The target is a rubrerythrin diiron-binding domain-containing protein from Thermoproteaceae.

Target sequence: MSLERVLSAIRAVLARELVERGLGVNETARLLGLTPAAVSMYLSGKRGGELVNVLTSDERIMSLIKSHAEMFADAAKRGARGPIDLTELAKVVSNILAQKSPEVELEELIQTRIRLEQETATRAMAYSYKVRNPLVRALFMQIATDSLRHAEILTMILDYLSGRLKADELGITVEELETLAQEESSMRESIADLYKLGDPVLRALILSIELDEQKHYQLVKTLQLTLRRSS

Starting binder sequence: RKPLHLTRDERLHNAKFFREAAGFLKAQGWLPDSYEVDVDDSVTNEQVADLFDEFFAIFRKVLREHPGSEQAAVFYRLLQHPYRVAAR

Predicted structure:
């Protein structure tokens, strides 16, 4: 992780913290070596990277940033105009980030995605109950249940990584998988004519079925290859 | 009951979820239109825990009385695990 990327993310978080402590946008920009437009974008939530989310989700890092924001706000009240040298703070934050293991970074990524999937499911549910069109409702219900299922799968992955869920034998034969694969394959050709229907919401639902069938075929195929390689 | 240890953002996220669930229940006629999720931006962990208890009771009743409601079932699944990450 480059020091410059860490510095950029720290400035974004500090911009929010300094304005919260009563500094104006122009004053914050001068202290941090940013433009007023950049500060405004950070405040509105329209600008920020994945690294900003990593910083704000870490309690030790945020404690350091908030402590420095308080110190800088106090210095500004006494006439400091900037720009502030953030190099030492960035080195400390970089060291904390470097102490994170690849497993911790993966778990944090997965946890972030679980939150996003649950938020999507909740929003899709909100849309589903307010619309009168039953095709649009069905589309939002599809999105909601898929997102909820994705969050459940990601939770199972976290449980596996932590040892709370243990892998076991597949418990299914190559022949049983072949039967399922044949059933999935036989469904692929009959749906194309349905795509010619004129309603765009109905076509989106048909596309969902086609994509799910393609997904199911690939999942079964992958599992068959796994069994054949272990033989 | 165990105390919740949610961050402010997690408490606000749960409050938003409860408001969406209440909106659904009102739209179905399963809650009075006058019902409100009565919390603000200062929502506490105890208030969120009270809302969980309240909405679990409401949805268990709704699912007993309307077992065919797919939307109620999905809201109930969301209620059971609205934030696995937040419960760490």
């Amino acid at each position: 992780m480059s020091l410059e990327r860490v510095l950029s993310a720290i400035r974004a978080v500090l911009a929010r913290e300094l304005v919260e402590r009563g500094l104006g946008v122009n004053e914050t920009a001068r202290l941090l070596g940013l433009t007023p437009a950049a500060v405004s974008m950070y405040l509105s939530g329209k600008r920020g990277g994945e690294l900003v989310n990593v910083l704000t989700s870490d309690e030790r890092i945020m404690s350091l940033i908030k402590s420095h924001a308080e110190m800088f706000a106090d210095a500004a009240k006494r006439g400091a105009r900037g720009p502030i040298d953030l190099t030492e703070l960035a080195k400390v934050v970089s060291n904390i980030l470097a102490q994170k293991s690849p497993e911790v970074e993966l778990e944090e990524l997965i946890q972030t995605r679980i939150r996003l999937e649950q938020e999507t499911a909740t929003r899709a549910m909100a849309y589903s109950y307010k619309v009168r069109n039953p095709l649009v409702r069905a589309l939002f219900m599809q999105i909601a249940t898929d997102s909820l299922r994705h969050a459940e799968i990601l939770t199972m992955i976290l449980d596996y990584l932590s040892g709370r869920l243990k892998a076991d034998e597949l418990g299914i034969t190559v022949e049983e998988l072949e039967t399922l694969a044949q059933e999935e394959s036989s469904m692929r050709e009959s749906i194309a004519d349905l795509y010619k229907l004129g309603d765009p919401v109905l076509r989106a639902l048909i596309l969902s079925i086609e994509l799910d069938e393609q997904k199911h075929y690939q999942l079964v195929k992958t599992l068959q290859l796994t069994l054949r390689r272990s033989s | 009951r165990k105390p919740l240890h949610l961050t402010r953002d997690e408490r606000l996220h749960n409050a938003k979820f409860f408001r969406e669930a209440a909106g659904f229940l009102k739209a179905q006629g399963w809650l009075p239109d006058s019902y409100e999720v009565d919390v603000d931006d200062s929502v506490t962990n105890e208030q969120v825990a009270d809302l969980f208890d309240e909405f679990f009771a409401i949805f268990r009743k709704v699912l007993r009385e309307h077992p065919g409601s797919e939307q109620a079932a999905v809201f109930y699944r969301l209620l059971q695990h609205p934030y696995r990450v937040a419960a760490r």

All structures and effects described here are computed rather than measured, and real binding may differ.

## Step 1: R77Y/H81L/R84Y

If the R77Y/H81L/R84Y variant were made, would it lose grip on the target? Yes, its grip is predicted to loosen relative to the starting binder. These substitutions remove polar side chains from binder helix 3 in favor of more hydrophobic ones. Neither design settles into a reliable position on the target, so contacts cannot explain the decline. The starting binder remains the template, the best design so far.

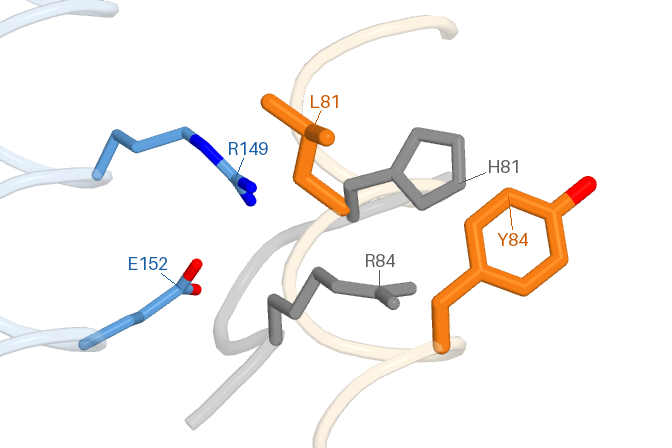
H81L and R84Y near target R149 and E152, with the old binder overlaid on the new pose, old side chains gray, new ones orange and target residues blue. In every panel, a dashed line is a polar contact in that particular model; the text follows the consensus of the predictions, so the two can differ.

## Step 2: L78V

Would L78V likely compromise the binder's hold? Yes, a weaker hold is expected. Valine is shorter than leucine and less suited to a helix, either of which could matter in helix 3. Both placements are uncertain, however, and L78 stays.

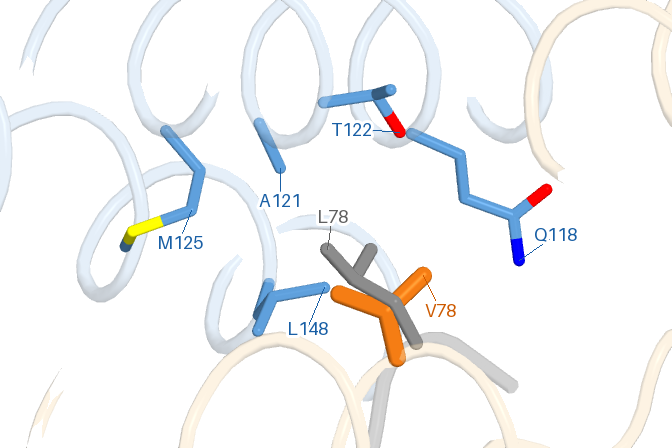
L78V with target Q118, A121, T122, M125 and L148.

## Step 3: F24I/E70N/L78F

Does F24I/E70N/L78F render the binder less effective? Yes, it is predicted to bind less well. Helix 1 loses an aromatic ring, while helix 3 gains one and loses a negative charge. There is still no dependable interface to interpret, and the template is unchanged.

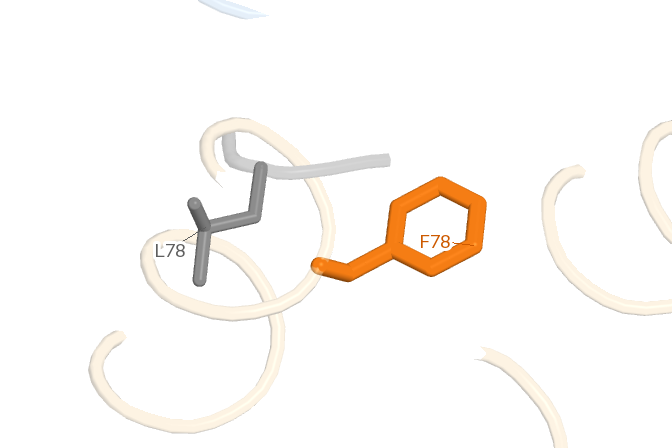
L78F, with the old binder overlaid on the new pose and no target residue close enough to draw.

## Step 4: A15V

Can the A15V variant out-bind the template? Yes, in the prediction it can, and the binder now takes up a well-defined position. Yet V15, in helix 1, makes no consistent contact with the target. The larger hydrophobic side chain may help indirectly by improving the binder's own packing. A15V joins the template.

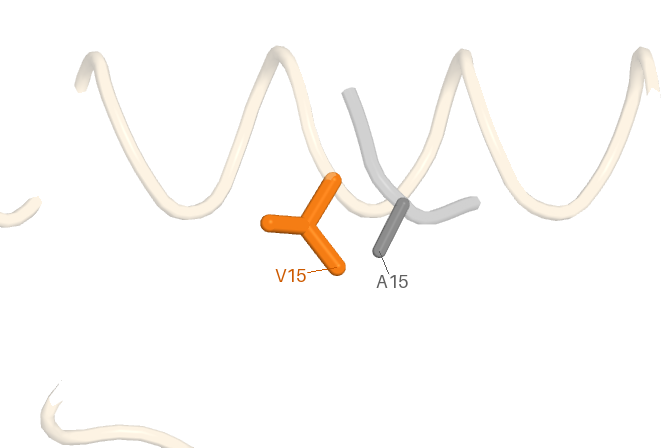
A15V, with no target residue close enough to draw.

## Step 5: T7R/R8H/F75M

Is T7R/R8H/F75M worth synthesizing for tighter binding? No, it is expected to bind far worse, and its placement becomes uncertain. In the template, loop residue T7 rests against the target's E59, while R8 has no stable partner. F75, in helix 3, lies against the target's M125 and Y129. Flexible methionine may be a poor replacement for that flat ring, but the three effects cannot be separated. None is kept.

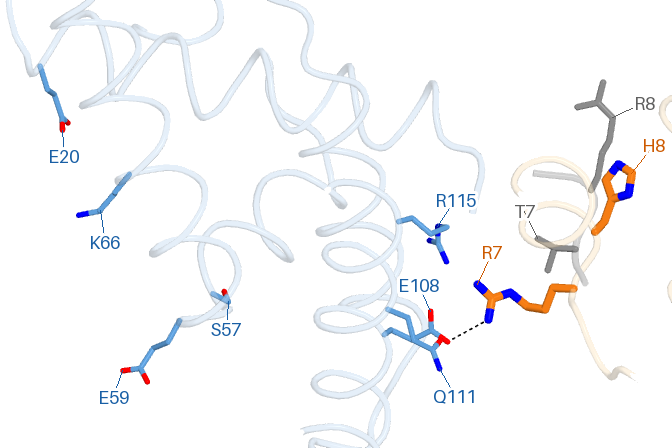
T7R and R8H with nearby target residues, including E59, Q111 and R115.

## Step 6: E10G/F24I/R88A

Would the E10G/F24I/R88A variant lose grip? Yes, its predicted grip loosens greatly, leaving no reliable pose. In the template, E10 in helix 1 forms a salt bridge with the target's R115, and the terminal R88 forms one with the target's D159. F24 packs against the target's Y129 and hydrogen-bonds to it through the backbone. Removing both charges and the ring, while putting glycine in a helix, offers several possible causes. The template stands.

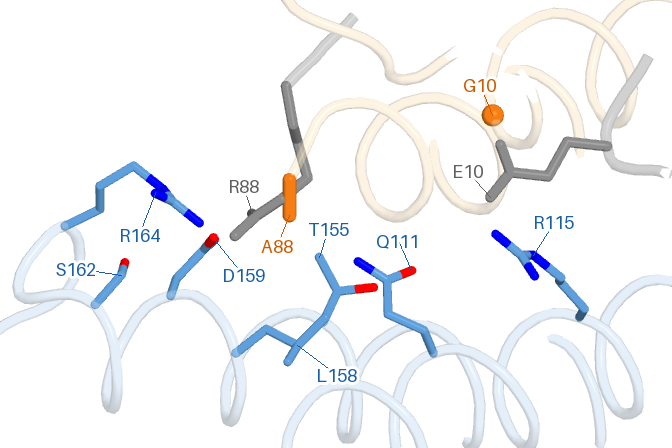
R88A and E10G with nearby target residues, including R115, D159 and R164.

## Step 7: E20Q/A27G/Q71L

Would E20Q/A27G/Q71L likely compromise the hold? Yes, severely, according to the prediction, and no clear pose survives. In the template's helix 1, E20 touches the target's T122 and hydrogen-bonds to its Y129, which A27 also contacts. Q71, in helix 3, lies against the target's M125 and M141 and hydrogen-bonds to the side chain and backbone of S128.

Leucine cannot make those bonds, and glycine lacks alanine's methyl group. Either could contribute, as could the lost charge at position 20. All three are dropped.

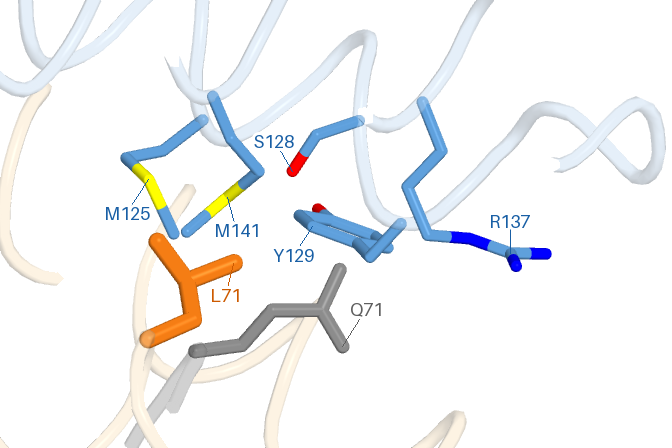
Q71L near target M125, S128, Y129, R137 and M141, with the variant overlaid on the earlier design's pose.

## Step 8: D9S/F75Y/L78I

Does D9S/F75Y/L78I make the binder less effective? Yes, predicted binding weakens and the pose becomes doubtful. The template's D9 has no lasting target contact, but F75 meets the target's M125 and Y129, and L78 fits against its A121 and L148. An added hydroxyl or a shifted branch point might disturb this largely hydrophobic packing, though neither is tested alone. The template is retained.

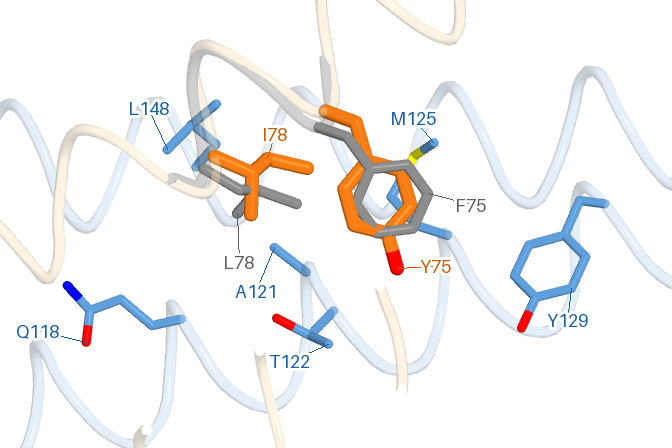
L78I and F75Y near target A121, M125, Y129 and L148, with the variant overlaid on the earlier design's pose.

## Step 9: V74I

Can V74I out-bind the template? No, the two are predicted to roughly tie. From helix 3, valine and isoleucine both contact the target's M125, M141 and T145. This patch apparently has room for an extra carbon without rewarding it, and V74 stays.

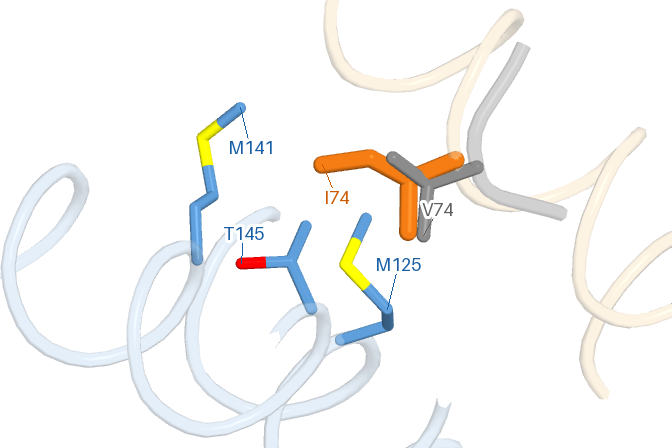
V74I with target M125, M141 and T145.

## Step 10: R84E

Is R84E worth making if the goal is tighter binding? No, weaker binding is expected, with an unsettled pose. R84 has no regular target contact, but this end of helix 3 lies near the target's acidic D159. Reversing the charge may introduce repulsion there, and the substitution is discarded.

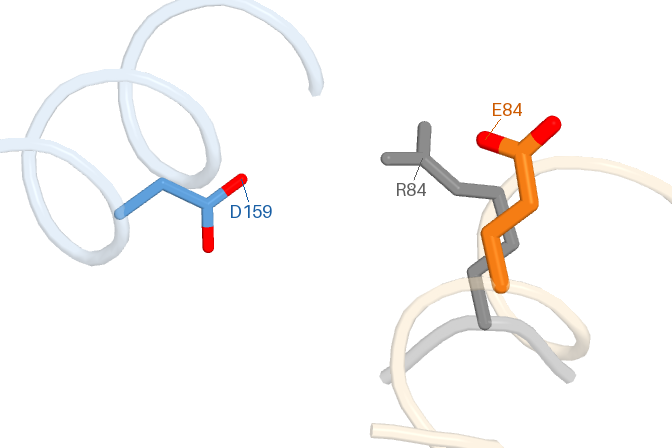
R84E with target D159.

## Step 11: E10Y/K16N/R84Y

If E10Y/K16N/R84Y were made, would it lose grip? No, its grip is predicted to tighten. Position 10 gives up its salt bridge with the target's R115, but the tyrosine packs against R115 and Q118 and hydrogen-bonds to Q118. K16N removes a positive charge near the target's R123, leaving an asparagine that just grazes T122. Y84 reaches the target's T155 and hydrogen-bonds to D159, where arginine had no firm contact.

Elsewhere, binder H13 gains packing against the target's Q118, while binder H81 loses a hydrogen bond to the backbone of the target's A151. Added packing and reduced repulsion are both plausible benefits. No single substitution can take the credit, and R84Y also appeared in the unfavorable combination of step 1. All three enter the template.

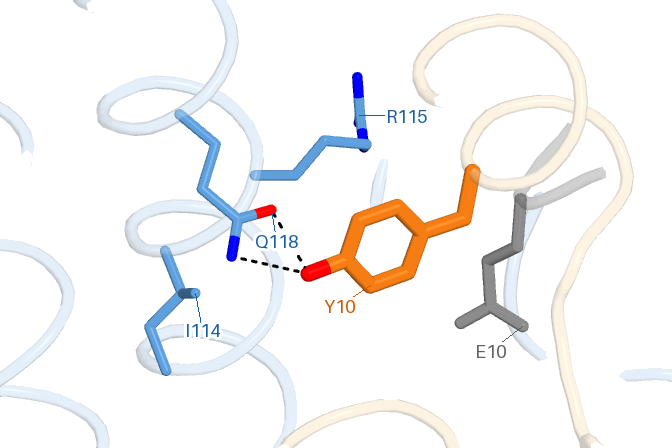
E10Y with target I114, R115 and Q118.

## Step 12: G23L

Would G23L likely compromise the hold? Yes, the modelled hold weakens. Like glycine, leucine at this helix 1 position only brushes the target's Y129. Meanwhile, binder F75 loses its packing against Y129, and binder R88 loses its packing against the target's L158. The added bulk may nudge the binder out of place, so G23 stays.

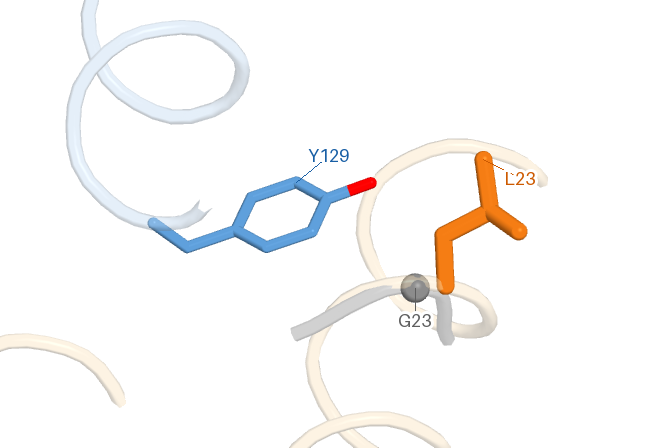
G23L with target Y129.

## Step 13: F75L

Does F75L render the binder less effective? Yes, much less effective in the prediction, with no trustworthy pose. Leucine is hydrophobic too, but it lacks the broad ring that spans the target's M125 and Y129. This isolated substitution suggests that shape matters here as well as hydrophobicity. F75 is retained.

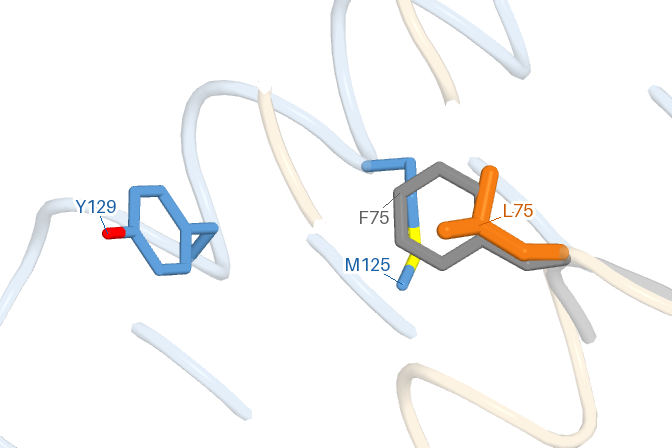
F75L with target M125 and Y129.

## Step 14: E20A

Can E20A out-bind the template? No, it is expected to fall far short, and its position becomes uncertain. The template's E20 lies against the target's T122 and A126 and hydrogen-bonds to Y129. Alanine removes reach, charge and hydrogen-bonding ability together, so any of these losses could matter. The template is unchanged.

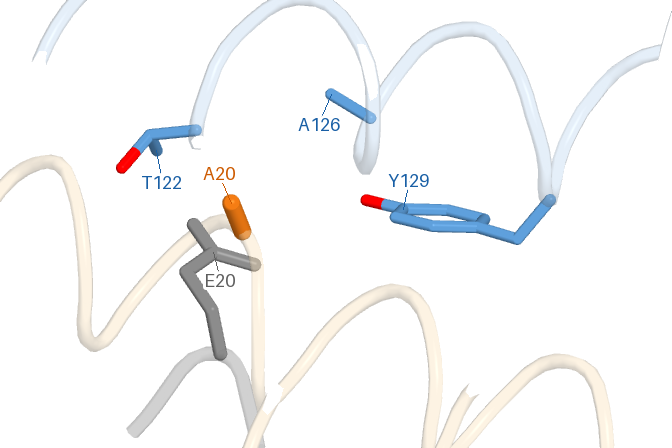
E20A with target T122, A126 and Y129.

## Step 15: P82F

Is P82F worth synthesizing for tighter binding? Yes, it is predicted to bind far better. Both proline and phenylalanine contact the target's Q118. With the substitution, binder H81 also packs against Q118 and binder Y84 against the target's D159, although binder H13 loses its packing on Q118.

Proline lacks the backbone NH needed for regular helical hydrogen bonding. Replacing it may let helix 3 sit better along the target, while the ring offers more surface. P82F joins the template.

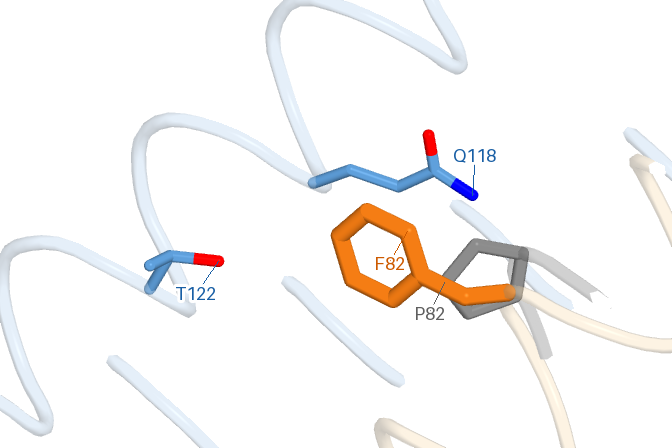
P82F with target Q118 and T122.

## Step 16: F75Q

Would the F75Q variant lose grip? Yes, a looser grip is predicted. Glutamine still reaches the target's M125 but loses Y129, and binder F17 loses contact with the target's T122. A flexible polar side chain seems unable to fill the ring's role. The drop is milder than with F75L, but the templates differ, so the two are not directly comparable. F75 stays.

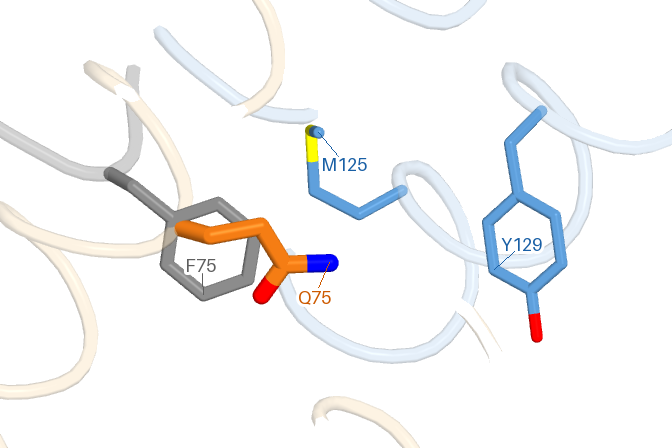
F75Q with target M125 and Y129.

## Step 17: E20D

Would E20D likely compromise the hold? That is unlikely, as the computed hold is about the same. The shorter aspartate keeps contact with the target's T122 but loses the hydrogen bond to Y129, so that bond appears dispensable in this template. Set beside E20A, this suggests that the acidic group, or packing beyond alanine's reach, matters more. With no gain, E20 remains.

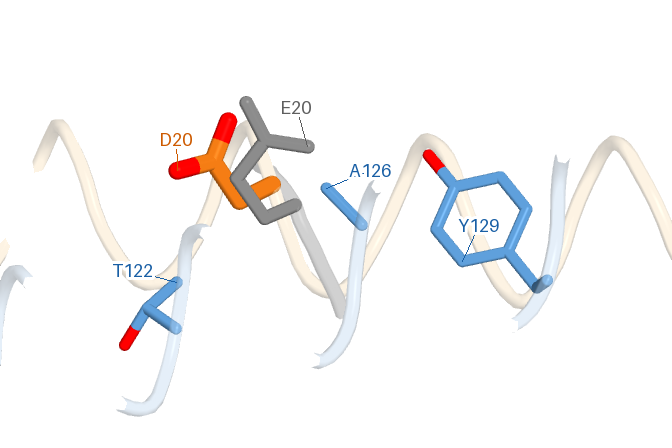
E20D with target T122, A126 and Y129.

## Step 18: H13Y

Does H13Y render the binder less effective? Yes, it is expected to bind less well. From helix 1, both rings pack against the target's R115 and E119, but only histidine hydrogen-bonds to Q118. Tyrosine's more distant hydroxyl is probably poorly placed to replace that bond. H13 is kept.

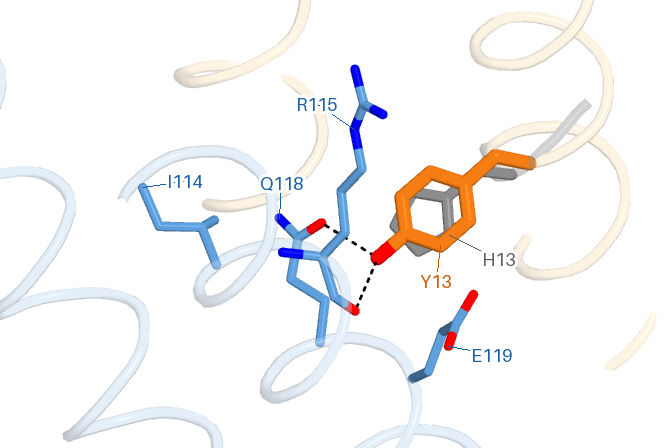
H13Y with target I114, R115, Q118 and E119.

## What this target wants

The best design comes from step 15 and carries E10Y/A15V/K16N/P82F/R84Y. It has a confidently modelled interface and is predicted to bind far better than the starting binder.

Final binder sequence: RKPLHLTRDYRLHNVNFFREAAGFLKAQGWLPDSYEVDVDDSVTNEQVADLFDEFFAIFRKVLREHPGSEQAAVFYRLLQHFYYVAAR

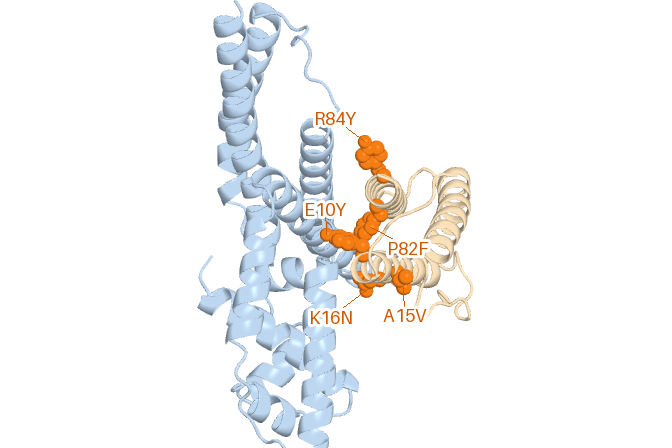
The whole final complex, with the target pale blue, the binder pale orange and the side chains that differ from the start as orange spheres.

The predictions favor a hydrophobic center on binder helix 3: phenylalanine at 75 against the target's M125 and Y129, valine or isoleucine at 74 against M125, M141 and T145, and leucine at 78 against A121 and L148. Beside them, binder Q71 supplies hydrogen bonds to the target's S128. Farther along, phenylalanine is strongly preferred to proline at 82, next to the target's Q118. Binder H81 hydrogen-bonds to Q118, while binder Y84 and R88 engage the target's D159.

On helix 1, the predictions favor histidine at 13 for its bond to the target's Q118, an acidic residue at 20 against T122, and valine at 15, apparently for internal support. Binder Y10 rests on the target's R115, and binder F24 and A27 flank its Y129. The preferences at 10, 16, 24, 27, 71 and 88, and for tyrosine at 84, are less certain because they rest on combined substitutions.

The predictions argue against replacing the binder's F75 ring, trimming position 20 to alanine, adding bulk at 23, swapping H13 for tyrosine, or placing a negative charge at 84 near the target's D159.